The target is a PPOX class F420-dependent oxidoreductase from an Acidimicrobiia bacterium.

Target sequence: MLTDKARRLAEGANYAVVSSVLPSGQPQSHVMWVDTDGSDILINTLEGRQKLKNMEANPLVTITIINGTDFFDWVEIRGRVTSIEDGEAATAHIDKLSEQYFGGPFGGPRSPRAILRIKPERIVEHEPG

Starting minibinder: GIAERILRRFARKLKERYGVELSEDDIRFVARRVEGSSHFAIAFRALRELAELIYERDEEKGRKFAEYRRKIAEQFT

Backbone model:
Amino acid sequence: MLTDKARRLAEGANYAVVSSVLPSGQPQSHVMWVDTDGSDILINTLEGRQKLKNMEANPLVTITIINGTDFFDWVEIRGRVTSIEDGEAATAHIDKLSEQYFGGPFGGPRSPRAILRIKPERIVEHEPG
Amino acid sequence: GIAERILRRFARKLKERYGVELSEDDIRFVARRVEGSSHFAIAFRALRELAELIYERDEEKGRKFAEYRRKIAEQFT
């Protein structure tokens, strides 16, 4: 369940690091755009990317979100992927993420994309500086 | 500030790769439009504003810069 702080950070254009598990068991981390529907964290990627393969095979994910104007203010969200959605919804979602971060529609490949929905299971919050 | 520093980095890349010269007025204009955004968002929004500015002046260079902008944004998806 998202806390108020985690939700606020996920709704802004903040730094986010998404960590997934490679087939070897090695954590792999990516700096990514994130958003939320109020309950879960959402990310968007192209089909065929290694991070998507990781999360299809192993749903465990950690997300760190850092306030883009105060790096002492951040959260760690431990969770799991509960759904992967493609098609028109994923195309619409990359534009929504682009609006949050760029302030306009996404100019890169719009399809084939996937939305990964990550349900929070444990949240660790860190105090603003 | 931060917006101007980010814009000067992009201006160097534009000159080196595309032969695009940005004036100090161009840099200040774009900086004002992205000021107040988070540090992470400033970079993305600056790329958007620069792509529009360049495209208006030179459509072919604008298209090439839009490809560069797309590659950067794609890294975060």
């Amino acid at each position: 369940m998202l806390t108020d702080k985690a939700r606020r950070l996920a709704e802004g254009a903040n730094y986010a690091v998404v960590s997934s598990v490679l087939p070897s068991g090695q954590p792999q981390s990516h700096v990514m755009w994130v958003d939320t529907d109020g309950s879960d964290i959402l990310i968007n990627t192209l089909e065929g990317r290694q991070k998507l393969k990781n999360m299809e095979a192993n749903p465990l994910v950690t997300i760190t979100i850092i306030n883009g104007t105060d790096f002492f203010d951040w959260v760690e969200i431990r969770g799991r992927v509960t759904s992967i959605e493609d098609g028109e919804a994923a195309t619409a979602h990359i534009d929504k993420l682009s609006e949050q971060y760029f302030g306009g529609p996404f100019g890169g490949p719009r399809s084939p994309r996937a939305i990964l929905r990550i349900k929070p299971e444990r949240i660790v919050e860190h105090e603003p500086g | 500030g931060i917006a101007e520093r980010i814009l000067r980095r992009f201006a160097r890349k534009l000159k080196e790769r595309y032969g695009v010269e940005l004036s100090e007025d161009d840099i200040r204009f774009v900086a004002r439009r992205v000021e107040g955004s988070s540090h992470f968002a400033i970079a993305f929004r600056a790329l958007r504003e620069l792509a529009e500015l360049i495209y208006e002046r030179d459509e072919e260079k604008g298209r090439k810069f839009a490809e560069y902008r797309r590659k950067i944004a794609e890294q975060f998806t």

Every structure and effect described here comes from computer prediction, not measurement.

What do A41I and A73R do, in the binder's third and fourth helices? They are expected to hurt. Neither the start nor this mutant settles into a reliable pose, so contacts cannot say why.

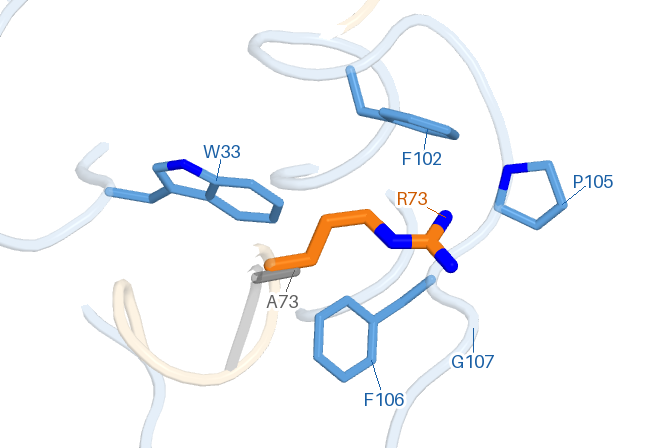
A73R beside target Trp33 and Phe102, with the old side chain gray, the new one orange and the target blue. In every panel, a dashed line is a polar contact in that particular model; the text follows the consensus of the predictions, so the two can differ.

How about R69Y and E74P, both in the fourth helix? Predicted binding is essentially unchanged. Proline usually strains a helix, but with the pose still uncertain, there is little to read here.

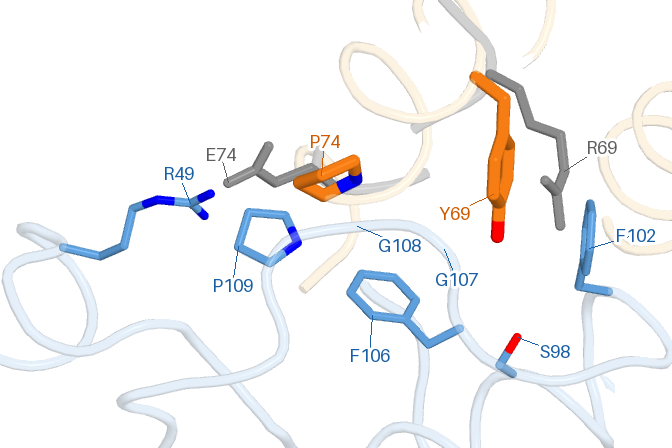
E74P and R69Y near target Arg49, Phe102 and Pro109.

Suppose we pair R45H in the third helix with T77Y at the tail? The calculation disfavors these two ring-bearing replacements, again without placing the binder dependably.

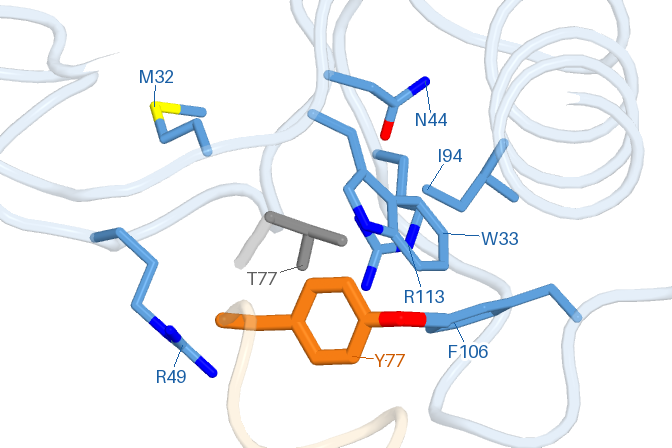
T77Y among target Trp33, Ile94 and Arg113.

And F44L, in the third helix, with T77R? Predicted binding is weaker. An aromatic ring goes and a positive charge arrives, but the docking remains too doubtful to blame either.

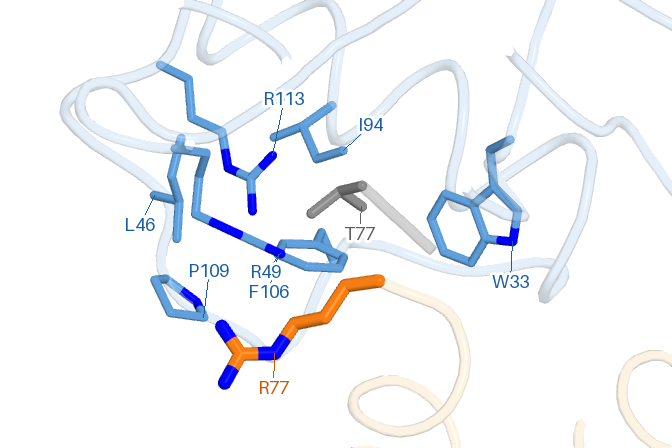
T77R among target Trp33, Arg49 and Arg113.

What follows from H39Q and R69K? Predicted binding stays about level. Both helical positions remain polar and no clear pose emerges, so the start is still the working design.

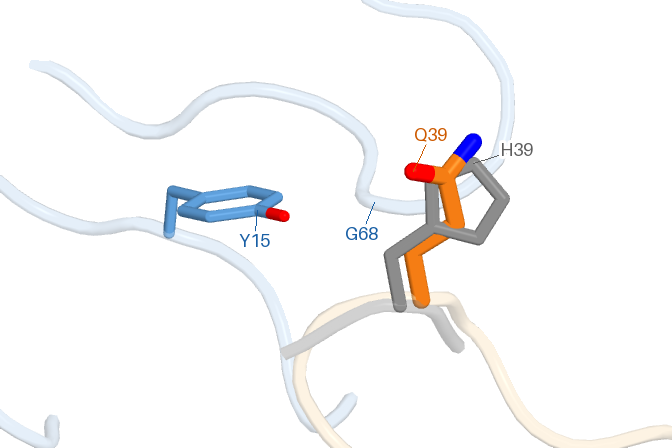
H39Q near target Tyr15 and Gly68.

What happens with F40P and D70 in place of arginine, the edit R70D? The modelled interface improves greatly, and this mutant becomes the working design. A convincing pose appears: binder Pro40 rests against target Ala13, Asn14, Tyr15 and Gly68, while binder Asp70 meets target Gly107. Proline suits the beginning of a helix and may fit where phenylalanine was too bulky, though the charge reversal at 70 could matter as much.

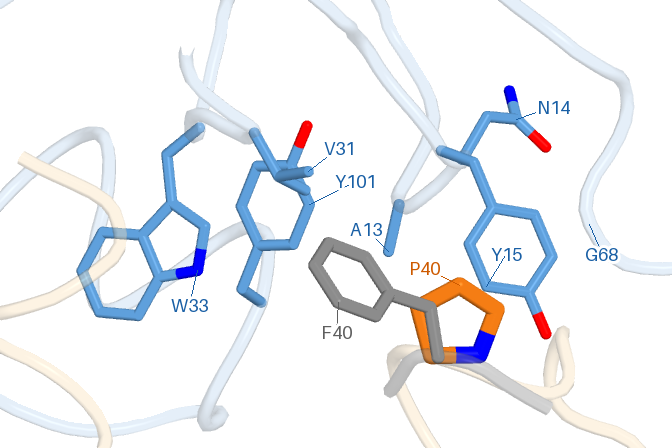
F40P beside target Ala13, Asn14, Tyr15 and Gly68.

Where do R45I and R48W take the third helix? Predicted binding is sharply reduced. Binder Arg45 hydrogen-bonded to the backbone of target Gln100 and Tyr101, and binder Arg48 to that of Phe102. Isoleucine only grazes the target, while tryptophan lies against target Phe102, Gly103 and Gly104 without bonding. Binder Ser38 and His39 lose their hydrogen bonds too. The arginines probably suit exposed carbonyls at the end of this target helix.

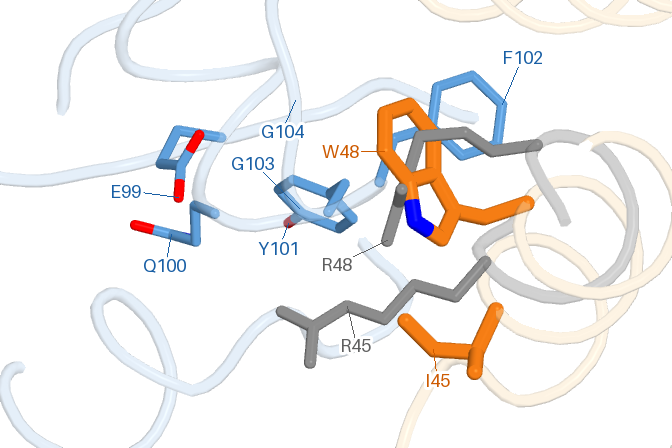
R48W and R45I near target Gln100, Tyr101 and Phe102.

What if F44L comes with F76W? This mutant is strongly disfavored by the calculation. Binder Leu44 keeps phenylalanine's partners, target Trp33, Tyr101 and Phe102. In the fourth helix, binder Trp76 retains target Val31 and a backbone hydrogen bond with Trp33, but lets go of Met32. Such modest changes hardly explain so large a drop.

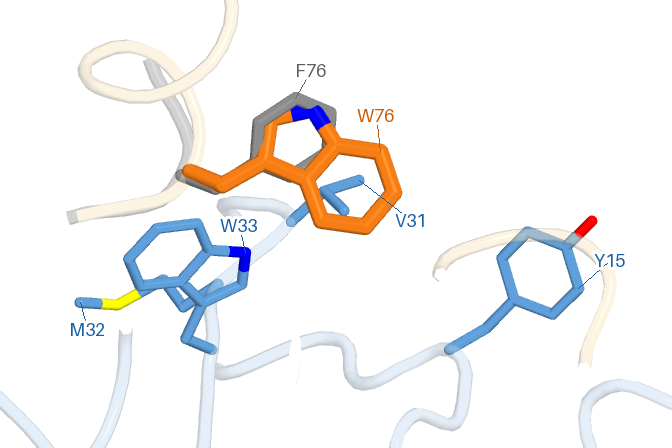
F76W beside target Val31, Met32 and Trp33.

And F44L alongside R48Q? Predicted binding is much weaker. This time binder Leu44 loses target Trp33, and the shorter, neutral Gln48 merely brushes target Phe102, without arginine's hydrogen bond. Binder His39 picks up target Tyr101, but it and Ser38 lose their hydrogen bonds, suggesting that the binder has shifted.

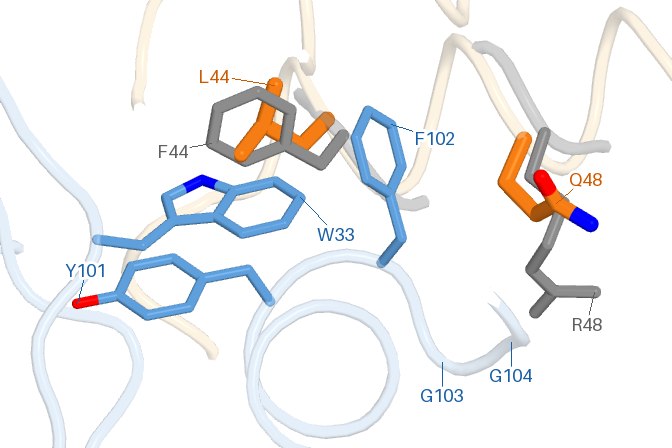
F44L and R48Q near target Trp33, Tyr101 and Phe102.

What comes of Y18F in the first helix and S38T in the loop before the third? They are expected to help, and both enter the working design. Binder Thr38 keeps serine's hydrogen bond to the backbone of target Ala13 and its contact with Gly68. It also nestles against Ala13, which binder Pro40 releases. The added methyl may tighten the fit, although position 18, with no lasting target contact, could contribute indirectly.

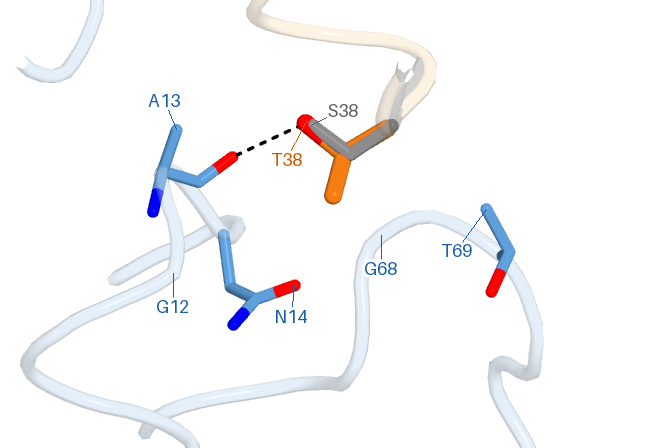
S38T beside target Ala13 and Gly68.

How does the binder take T38H and R48L? The modelled interface deteriorates badly. Binder His38 gives up threonine's hold on target Ala13 and Gly68, and neighboring His39 loses its backbone bond to Gly68. Binder Leu48 cannot hydrogen-bond through its side chain and scarcely reaches target Phe102. Two separate anchors go at once, so either could be responsible.

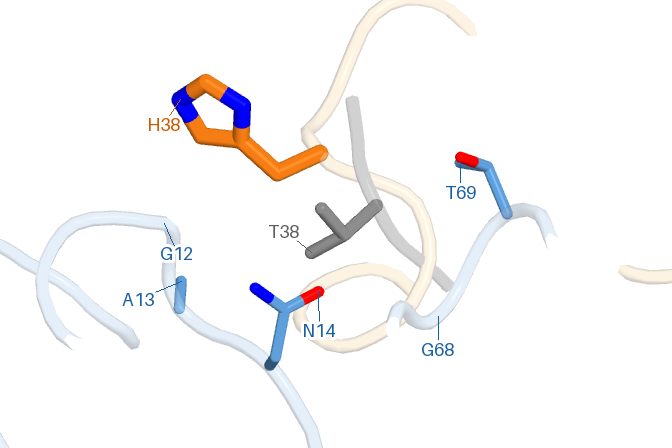
T38H near target Ala13 and Gly68.

What about F44Y with A73N? Predicted binding is reduced. Binder Tyr44 keeps its aromatic neighbors and adds a hydrogen bond to target Trp33, which binder Asn73 touches as alanine did. Binder Thr38 gains target Thr69, but binder Arg48 loses its bond to the target backbone. Polar groups may be costly in this greasy patch, even when one finds a partner.

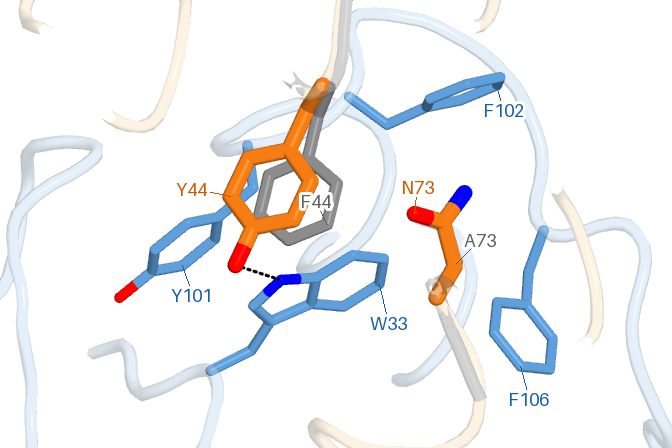
F44Y and A73N among target Trp33, Tyr101 and Phe102.

What do F44P and A73D make of the same positions? They are expected to hurt severely. Both original binder residues leaned on target Trp33, and now no trustworthy pose remains. Proline within the helix may distort it, and aspartate would bring charge against an aromatic surface.

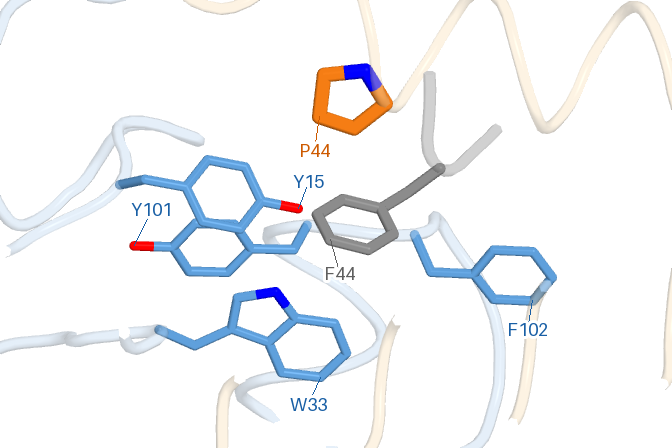
F44P near target Trp33, Tyr101 and Phe102.

How do D70E and A73S fare in the fourth helix? Predicted binding falls steeply. Binder Glu70 still meets target Gly107, and binder Ser73 still meets target Trp33. The contacts offer no explanation, though serine is again a polar group beside that ring.

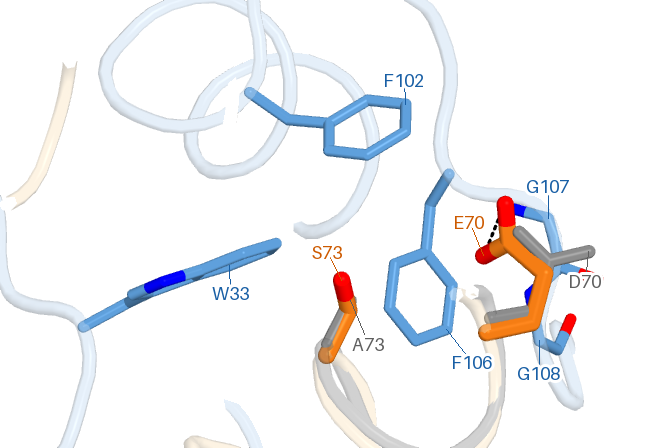
A73S and D70E near target Trp33 and Gly107.

Suppose that helix takes R69L and A73I instead? The calculation disfavors them heavily. Binder Ile73 adds target Phe102 to Trp33, but binder Leu69 nearly loses the contact arginine had with Phe102. Farther off, binder Thr38 lets go of target Ala13 and Gly68. Branched isoleucine might wedge the partners apart, or Arg69 may simply be missed.

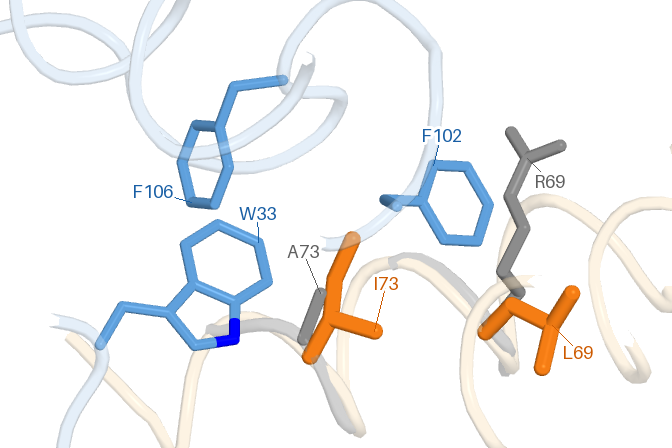
A73I and R69L beside target Trp33, Phe102 and Phe106.

What is the effect of D70S and E74G? Predicted binding is far weaker. Binder Ser70 gains a hydrogen bond to the backbone of target Gly107, and binder Thr38 and Ala73 add contacts. But Gly74 forfeits glutamate's salt bridge with target Arg49 and its packing against Pro109. That loss, with glycine's tendency to loosen a helix, plausibly outweighs the gains.

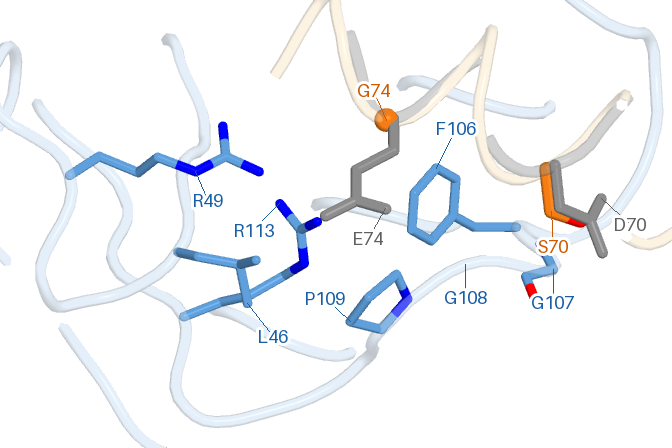
E74G and D70S near target Arg49, Gly107 and Pro109.

What do we get from H39E and A73M? Predicted binding is improved, and the working design takes both. Binder Glu39 preserves the backbone bond with target Gly68 and now also touches and hydrogen-bonds to target Tyr15. Where alanine reached only target Trp33, binder Met73 extends to Phe102 and Phe106. Binder Thr38 gains target Thr69, while binder Phe76 loses target Met32. Flexible, unbranched methionine may fit among the rings better than isoleucine, but the two edits cannot be credited separately.

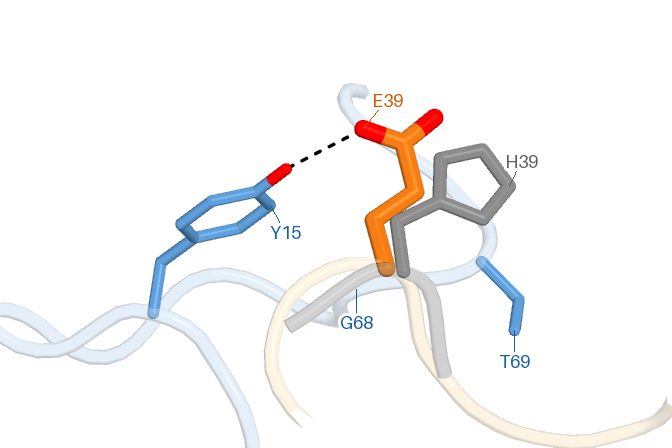
H39E beside target Tyr15, Gly68 and Thr69.

This last mutant is the best overall, carrying Y18F, S38T, H39E, F40P, R70D and A73M. It has a confident modelled interface and far stronger predicted binding than the start.

Final sequence: GIAERILRRFARKLKERFGVELSEDDIRFVARRVEGSTEPAIAFRALRELAELIYERDEEKGRKFAEYRDKIMEQFT

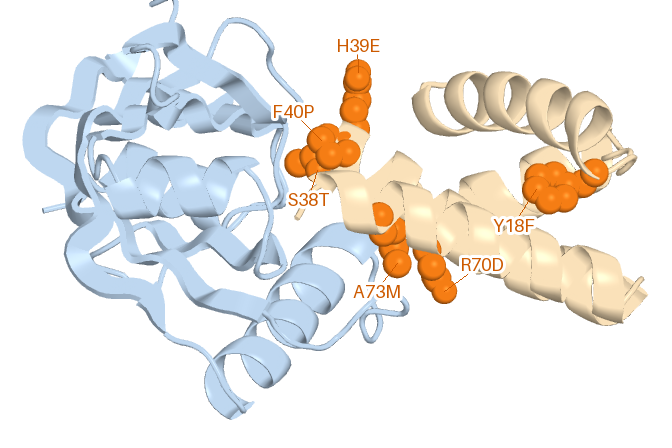
The final complex, with the target pale blue, the binder pale orange and side chains changed from the start as orange spheres.

So what does this target want from a binder? The predictions favor nonpolar side chains against its aromatic patch of Trp33, Tyr101, Phe102 and Phe106: phenylalanine at binder position 44 and methionine at 73, with Phe76 lying on target Val31 and Trp33. At the target's Ala13, Tyr15 and Gly68, they favor a small hydrogen-bonding residue at binder 38, glutamate at 39 and proline at 40.

Around that core, the favored design has arginines at 45 and 48 bonding to the target backbone, Arg69 against target Phe102, Asp70 against target Gly107, and Glu74 paired with target Arg49. Binder Thr77 hydrogen-bonds to target Lys51 and Arg113.

Since every edit came in a pair, the warnings are tentative. The predictions argue against polar or branched residues at binder 73, bulk at 38, replacing the phenylalanines at 44 and 76, and giving up the arginine bonds or the salt bridge.